User: The target is a UspA domain-containing protein, and the binder is a nanobody.

Target sequence: MYHNILVPISFDAERDISGPLKLAEILATSDAQVTLLHVVEHIPSYAISYMPPEYLVEARKALQMELDALAEKLPNAKGVLAEGHSGRTILDWAVEHKPDLIIMASHRPGMQDLLLGSTTNHVVRHAACAVHVVR

Starting nanobody: EVQLVESGGGLVQPGGSLRLSCAASGFTFSLGGMSWVRQAPGKGLEWVATIRSDNGKIDYVDSVKGRFTISRDNAKKSLYLQMNSLRAEDTAVYYCAKFELGDSLPVSRGQGTLVTVSS

Computed backbone of the complex, before any changes:
Amino acid sequence: MYHNILVPISFDAERDISGPLKLAEILATSDAQVTLLHVVEHIPSYAISYMPPEYLVEARKALQMELDALAEKLPNAKGVLAEGHSGRTILDWAVEHKPDLIIMASHRPGMQDLLLGSTTNHVVRHAACAVHVVR
Amino acid sequence: EVQLVESGGGLVQPGGSLRLSCAASGFTFSLGGMSWVRQAPGKGLEWVATIRSDNGKIDYVDSVKGRFTISRDNAKKSLYLQMNSLRAEDTAVYYCAKFELGDSLPVSRGQGTLVTVSS
Repeated sequence: MYHNILVPISFDAERDISGPLKLAEILATSDAQVTLLHVVEHIPSYAISYMPPEYLVEARKALQMELDALAEKLPNAKGVLAEGHSGRTILDWAVEHKPDLIIMASHRPGMQDLLLGSTTNHVVRHAACAVHVVR
Repeated sequence: EVQLVESGGGLVQPGGSLRLSCAASGFTFSLGGMSWVRQAPGKGLEWVATIRSDNGKIDYVDSVKGRFTISRDNAKKSLYLQMNSLRAEDTAVYYCAKFELGDSLPVSRGQGTLVTVSS
């Protein structure tokens, strides 16, 4: 049973977020805090030239709303949006907030079951707490 | 794989019209959108117009408002730019682009189509 669970969330179509959310609900104590964290990677400067003004502000608002909606489906959960390199930002958040579990997703079942993505591999190698990789 | 192919460029007199087309394939929509951008000779890239994937919102750079119309046809997987009342300063290579936030390629664009506005 865990009391402080970090669940990094990706909205990439190749990752399944339903499994990690279900596992967080199963493994959490009744008073556990669950954090759904999405990391927005830095956008290369060249890419900004293809976007309308204020698009990034609007996109961040939409992502935060999506996280909040997911968090409302779990007891004692909250959505947090951060910026940076995904693996490092997850680890920095963990150093600061000291979760006792990080739940990571792998690729969708049946395609790349034997391989970890670079973010998941980085977190597993460097986290100071338990890491569960959902397959 | 995302593929974008522009067409419809050419030589036109000031005050004339052109319609640019962009055939798109190999992607699904999420929080991103499709844009037209242009590069005039010897200048940097200028954003022209966007139609967003998530809500259909359309935005234009001020210099083309009222003259240019962006549209898309989801069945044909095509993006269009109707350009009316063309001016010499609209002369540029026009690129069709798709942008999407995420871990992969944030922007894909075509090779461009040249529009020359000259009397």

What is the site like?

Model: It centres on a helix-and-loop stretch of the target that presents Tyr50, Met51, Pro52, Tyr55 and Glu58. Nearby lie a strand carrying His38 to Val40 and a loop carrying Ser10 to Asp12. Every structure and outcome here reflects how a prediction model sees the interface, and none is a laboratory measurement. Numbering is sequential along each chain, not by an antibody scheme.

At the start, the binder's framework residues Val37, Leu45 and Trp47 cover target Tyr50 to Pro53. Its CDR2 loop forms salt bridges with target Glu58, and its CDR3 loop lies against a largely nonpolar surface.

User: What happens with binder Val107 to Asp?

Model: This edit is predicted to be severely damaging, so the starting design remains the running best. Val107, in CDR3, rests against target Tyr46, Ala47 and Tyr50, whereas the Asp variant cannot be placed reliably on the target. The likely problem is the cost of stripping water from a carboxylate to put it against nonpolar groups.

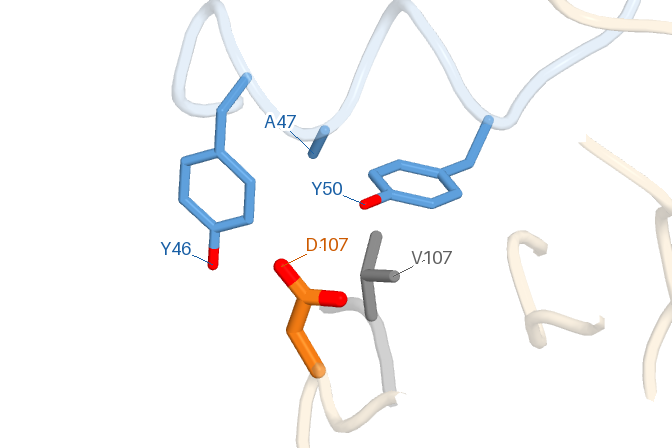
Binder Val107 to Asp, overlaid on the earlier pose, with the old side chain gray, the new one orange, and target Tyr46, Ala47 and Tyr50 blue. Each close-up shows one of several predicted models, with close polar atoms joined by dashes; only those that persist from model to model count as bonds in the text.

User: And binder Gly32 to Thr?

Model: The variant scores far below the running best and is dropped. Gly32, in CDR1, only grazes target Tyr55, yet with Thr the binding geometry becomes uncertain. There may be no room for a branched side chain, or the loop may need a backbone shape that glycine allows.

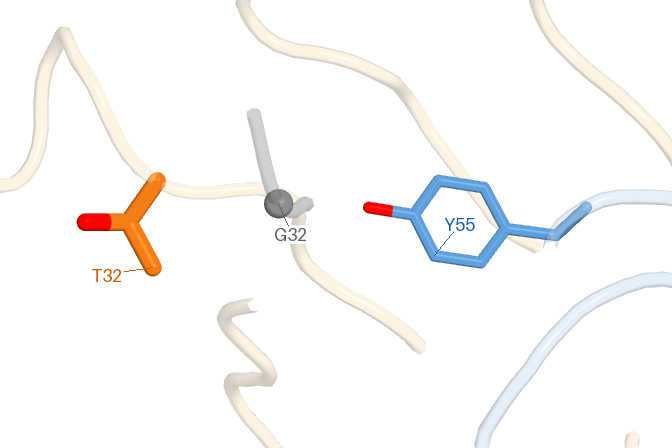
Binder Gly32 to Thr, overlaid on the earlier pose, beside target Tyr55.

User: What about binder Pro106 to Lys?

Model: Predicted affinity rises, and this variant becomes the running best. Pro106, in CDR3, sits against target Pro44 and Ala47, while Lys merely brushes target Asp12. Elsewhere, binder Gly102 gains a backbone hydrogen bond to target His38, and binder Asp103 a hydrogen bond to target Ser10, although binder Phe99, Leu101 and Val107 lose some packing. Replacing the rigid proline plausibly lets CDR3 settle toward the target's strand and neighbouring loop.

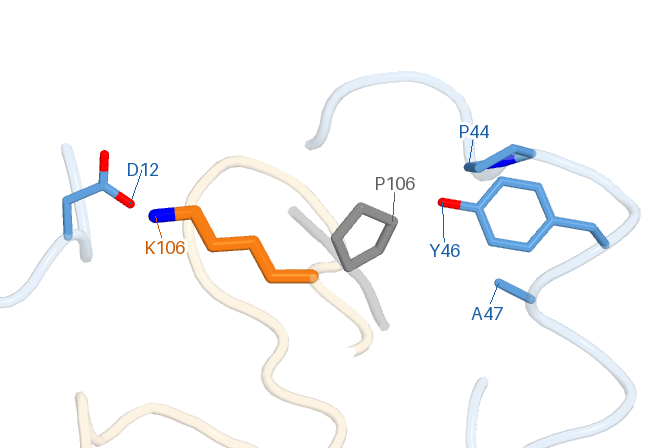
Binder Pro106 to Lys, with target Asp12, Pro44, Tyr46 and Ala47.

User: How does binder Gly102 to Lys fare?

Model: It is predicted to boost binding and joins Lys106 in the running best. This CDR3 position keeps its backbone bond to target His38 and now has a side chain to lay against target Phe11. Binder Leu101 gains a backbone hydrogen bond to target Tyr55, while binder Asp103 loses its backbone bond and packing with target Asp12. The new contacts may outweigh the lost ones.

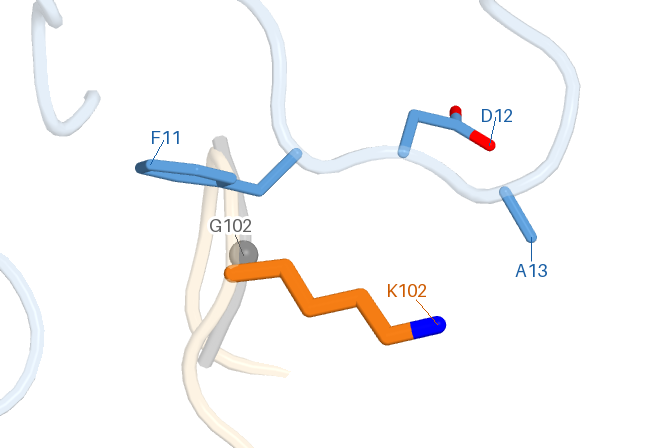
Binder Gly102 to Lys, with target Phe11, Asp12 and Ala13.

User: What does binder Arg52 to Lys do?

Model: The edit is predicted to be advantageous and is carried forward with Lys102 and Lys106. In CDR2, Arg52 touches target Tyr55 and forms a salt bridge with target Glu58. Lys keeps only the salt bridge. Its positive charge suits that acidic partner, but so does arginine's, and the contacts do not explain the gain.

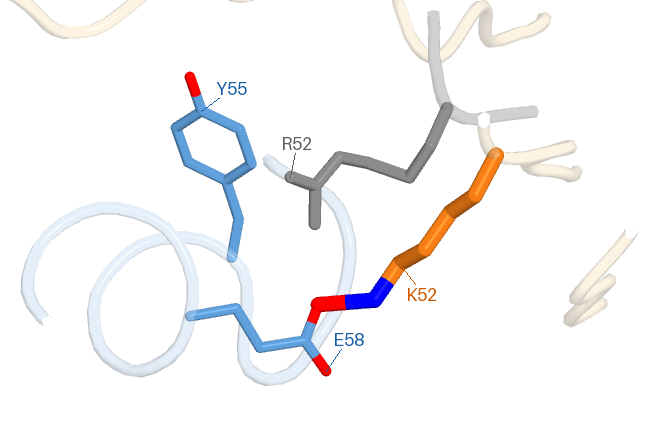
Binder Arg52 to Lys, with target Tyr55 and Glu58.

User: And binder Leu101 to Gly?

Model: Predicted affinity falls sharply, so Leu stays. This CDR3 leucine nestles among target Val40, Tyr55, Ala59 and Leu63, with a backbone hydrogen bond to that tyrosine. Gly makes no lasting contact. It probably leaves a hydrophobic hollow empty and loosens the loop, and contacts gained elsewhere do not compensate.

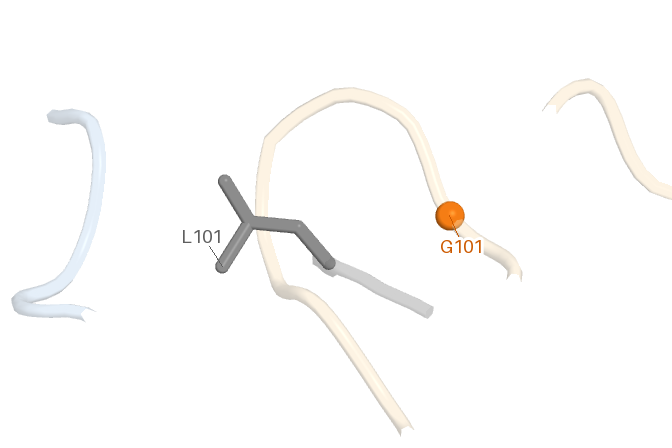
Binder Leu101 to Gly, with the old binder overlaid on the new pose and no target residue near enough to draw.

User: What about binder Lys102 to Leu?

Model: Predicted binding is greatly reduced, and Lys is kept. Leu retains both the contact with target Phe11 and the backbone bond to target His38, so the local contacts offer no explanation. Binder Phe99 and Glu100 do lose their backbone hydrogen bonds to target Tyr55, which suggests that the cost comes from a shift in CDR3.

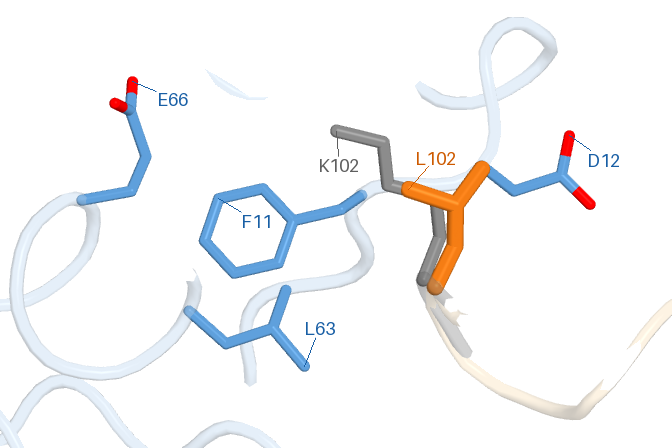
Binder Lys102 to Leu, with target Phe11, Asp12, Leu63 and Glu66.

User: How does binder Phe99 to Val compare?

Model: It scores far below the running best. Phe99, in CDR3, spans target Tyr50, Met51, Pro52 and Tyr55, and its backbone bonds to Tyr55. Val keeps that bond and the tyrosine contacts but misses Met51 and Pro52. Binder Glu100 and Leu101 also lose their backbone bonds to target Tyr55. The ring seems both to fill this space and to position the residues that follow.

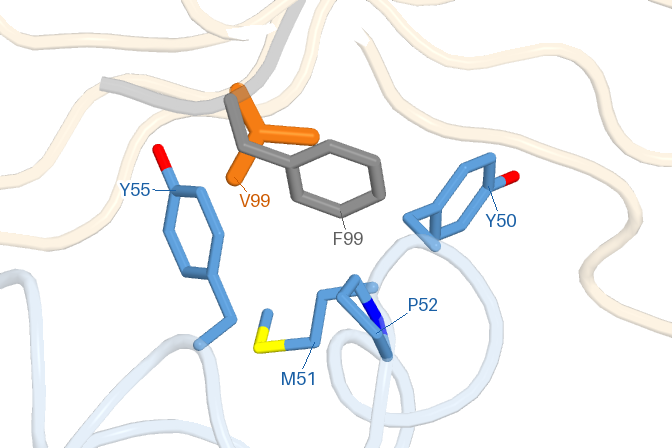
Binder Phe99 to Val, with target Tyr50, Met51, Pro52 and Tyr55.

User: What happens with binder Leu101 to Val?

Model: This is predicted to diminish binding and is set aside. Val still touches target Tyr55, but lacks leucine's backbone bond to it and its reach to target Val40, Ala59 and Leu63. Taken with the larger drop for Gly, this suggests that the side chain needs length as well as hydrophobicity.

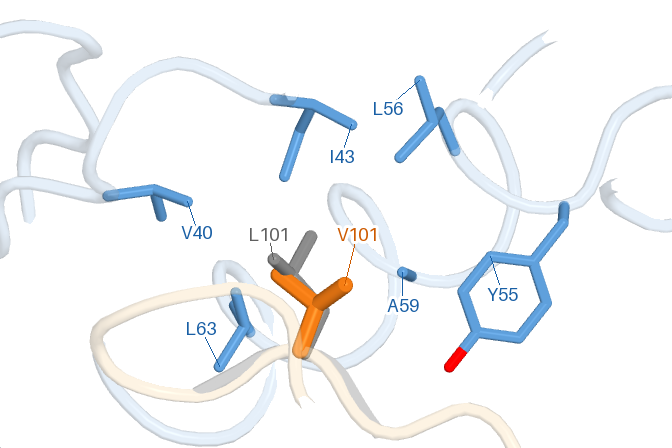
Binder Leu101 to Val, with target Val40, Tyr55, Ala59 and Leu63 among the residues drawn.

User: And binder Asp103 to Met?

Model: Predicted affinity falls, so Asp remains. In CDR3, Asp103 hydrogen-bonds to target Ser10 and the backbone of target Phe11, and pairs backbone to backbone with target Glu41. Met keeps that pairing and leans on Glu41, but loses the other bonds. A short polar group appears to suit this target loop better than a long nonpolar one.

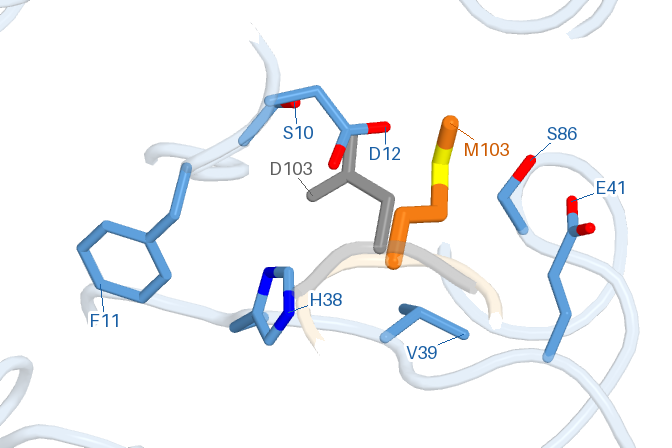
Binder Asp103 to Met, with target residues including Ser10, Phe11, Asp12 and Glu41.

User: What about binder Asp103 to Asn?

Model: The edit is predicted to be tolerated, with no clear gain, so the running best keeps Asp. Asn preserves the hydrogen bonds to target Ser10, Phe11 and Glu41 while removing a negative charge near target Asp12. Shape and hydrogen bonding therefore seem to matter more here than charge.

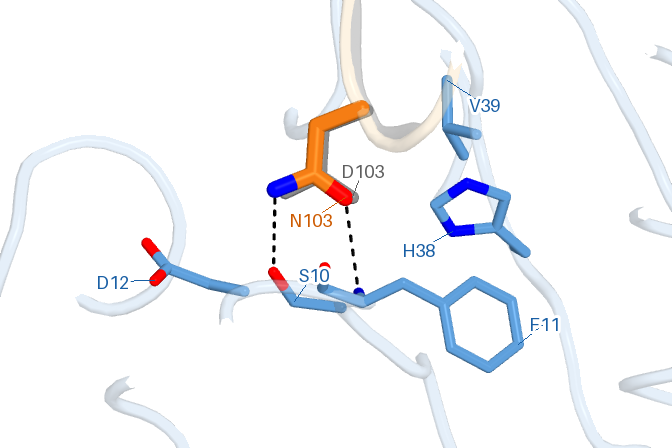
Binder Asp103 to Asn, with target Ser10, Phe11, Asp12, His38 and Val39.

User: What does binder Phe99 to Met do?

Model: Predicted binding is reduced, and Phe stays. Met reaches target Tyr50, Met51 and Tyr55 but not Pro52, and binder Glu100 and Leu101 again lose their backbone bonds to target Tyr55. A long, flexible side chain may replace more of the ring than Val does, which would fit the smaller penalty.

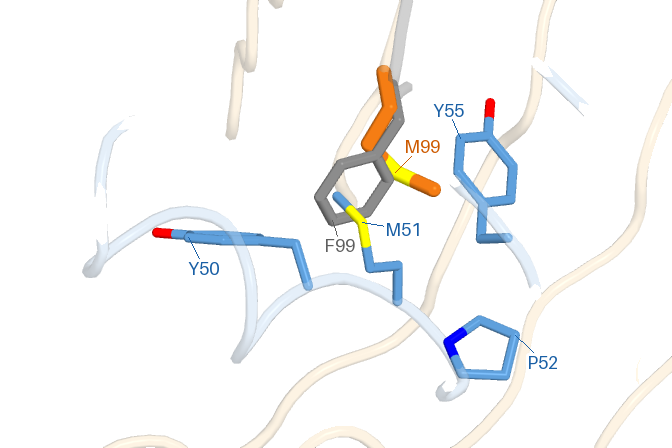
Binder Phe99 to Met, with target Tyr50, Met51, Pro52 and Tyr55.

User: How does binder Lys57 to Asn fare?

Model: Predicted binding is essentially unchanged, and the edit is not carried forward. Lys57, in CDR2, forms a salt bridge with target Glu58 in the starting design, but hardly reaches it in the running best. Asn has no persistent contact, so there is probably little to lose.

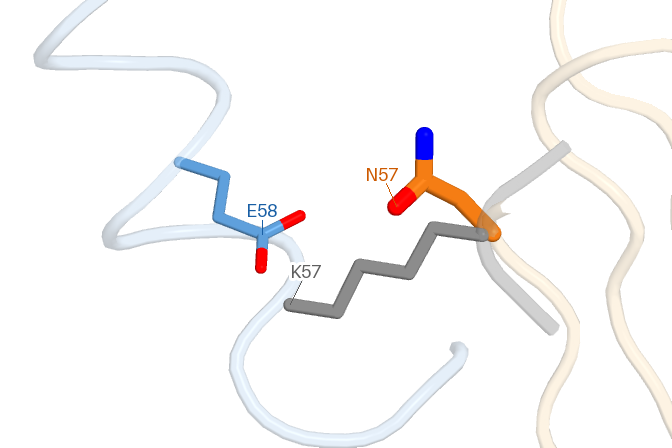
Binder Lys57 to Asn, with target Glu58.

User: And binder Phe99 to Pro?

Model: That is predicted to be highly damaging, and the running best stands. Pro touches target Met51 and Tyr55 but gives up Tyr50 and Pro52. Its own backbone bond to target Tyr55 survives, while those from binder Glu100 and Leu101 disappear. Proline's small ring covers less surface and may also constrain the loop unfavourably.

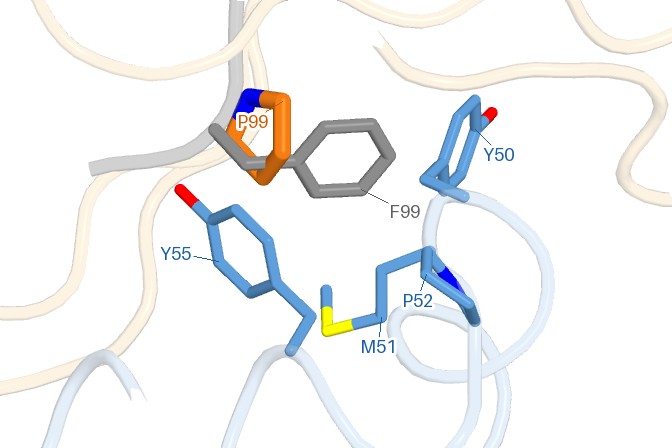
Binder Phe99 to Pro, with target Tyr50, Met51, Pro52 and Tyr55.

User: What about binder Phe99 to Tyr?

Model: The variant scores below the running best, so Phe is retained. Tyr covers the same target residues and adds a hydrogen bond to the backbone of target Tyr50, but its own backbone no longer bonds to target Tyr55. Accommodating the hydroxyl may displace the residue, so a new hydrogen bond need not be a net gain.

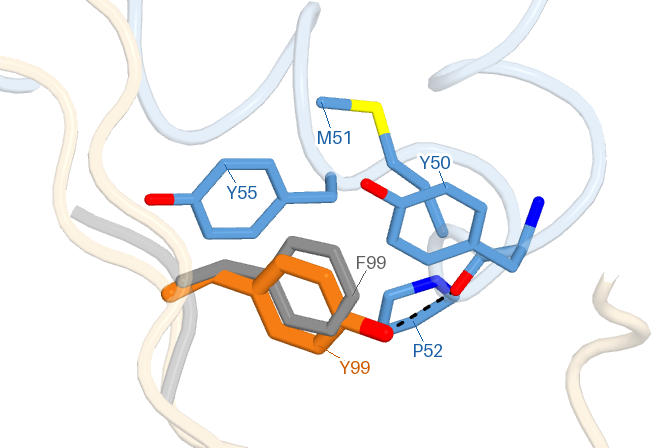
Binder Phe99 to Tyr, with target Tyr50, Met51, Pro52 and Tyr55.

User: What happens with binder Asp103 to Tyr?

Model: It is predicted to diminish binding and is not kept. Tyr lies against target Glu41 and holds the backbone pairing there, but loses the bonds to target Ser10 and Phe11. Binder Lys102 also comes away from target Phe11. Tyrosine can hydrogen-bond, but its hydroxyl probably sits too far out to stand in for Asp.

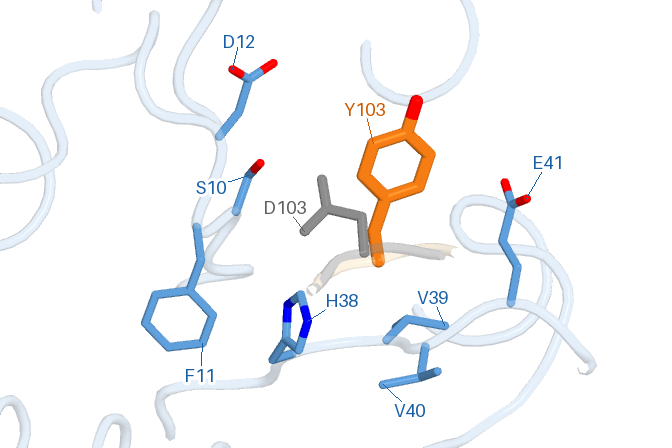
Binder Asp103 to Tyr, with target residues including Ser10, Phe11 and Glu41.

User: How does binder Thr50 to Phe compare?

Model: Predicted affinity falls, and Thr stays. Thr50, in CDR2, touches target Pro52, and Phe extends that contact to target Tyr55. However, binder Lys52 loses its salt bridge with target Glu58, and binder Phe99 loses its contact with target Pro52 and its backbone bond to target Tyr55. The added bulk seems to crowd out its neighbours.

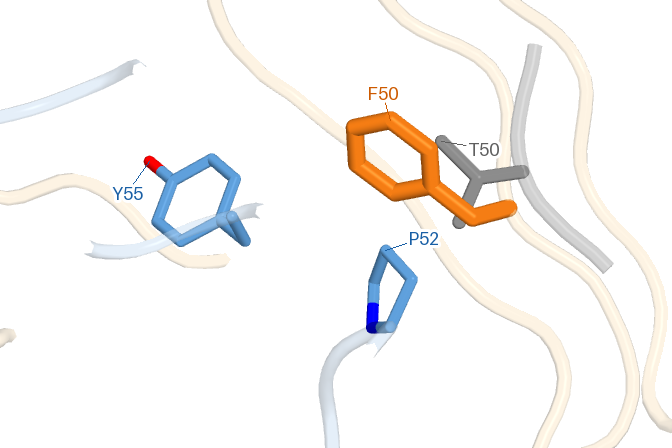
Binder Thr50 to Phe, with target Pro52 and Tyr55.

User: And binder Asp103 to Leu?

Model: The edit is predicted to be damaging, so Asp is kept. Leu contacts target Glu41 and retains the backbone pairing, but the bonds to target Ser10 and Phe11 vanish, as does binder Lys102's contact with Phe11. Leu branches much as Asp does, which points to the missing polar atoms as the cause.

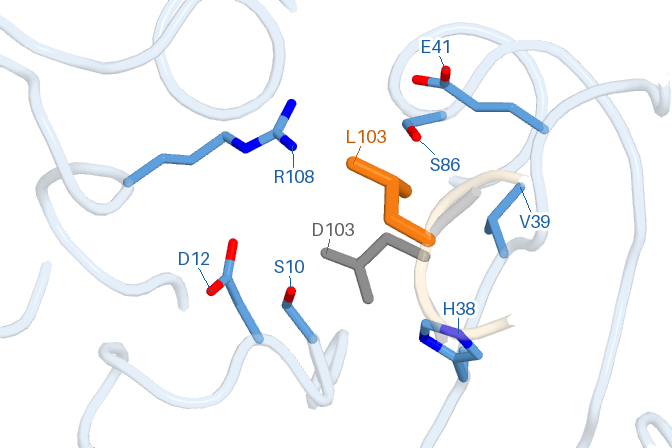
Binder Asp103 to Leu, with target residues including Ser10, Asp12, His38 and Glu41.

User: Which design is best overall?

Model: It is the nanobody combining Pro106 to Lys, Gly102 to Lys and Arg52 to Lys. It scores far above the starting design, and its interface is predicted with confidence.

Final nanobody: EVQLVESGGGLVQPGGSLRLSCAASGFTFSLGGMSWVRQAPGKGLEWVATIKSDNGKIDYVDSVKGRFTISRDNAKKSLYLQMNSLRAEDTAVYYCAKFELKDSLKVSRGQGTLVTVSS

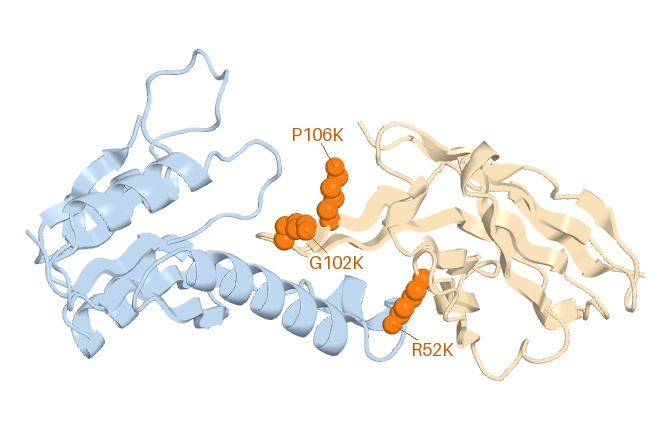
The whole final complex, with the target pale blue, the binder pale orange, and the side chains that differ from the start as orange spheres.

User: What does this target want from a binder?

Model: The predictions favor a closely fitted hydrophobic core. Binder Phe99 spans target Tyr50, Met51, Pro52 and Tyr55, and binder Leu101 reaches target Val40, Ala59 and Leu63. Binder Val107 helps cover target Tyr50, along with framework Val37, Leu45 and Trp47, which no variant tests.

Around that core, they favor backbone hydrogen bonds from CDR3 to target Tyr55, His38 and Glu41, and a short polar side chain, Asp or Asn, at binder position 103. Lys is preferred to Arg at binder position 52, opposite target Glu58, to Gly or Leu at 102, and to Pro at 106.

On the binder, the predictions argue against an acid at 107, added bulk at 32 or 50, a shorter side chain at 101, nonpolar or large residues at 103, and even Tyr or Met in place of Phe99. They reward a new contact only when it outweighs what the rest of the interface gives up.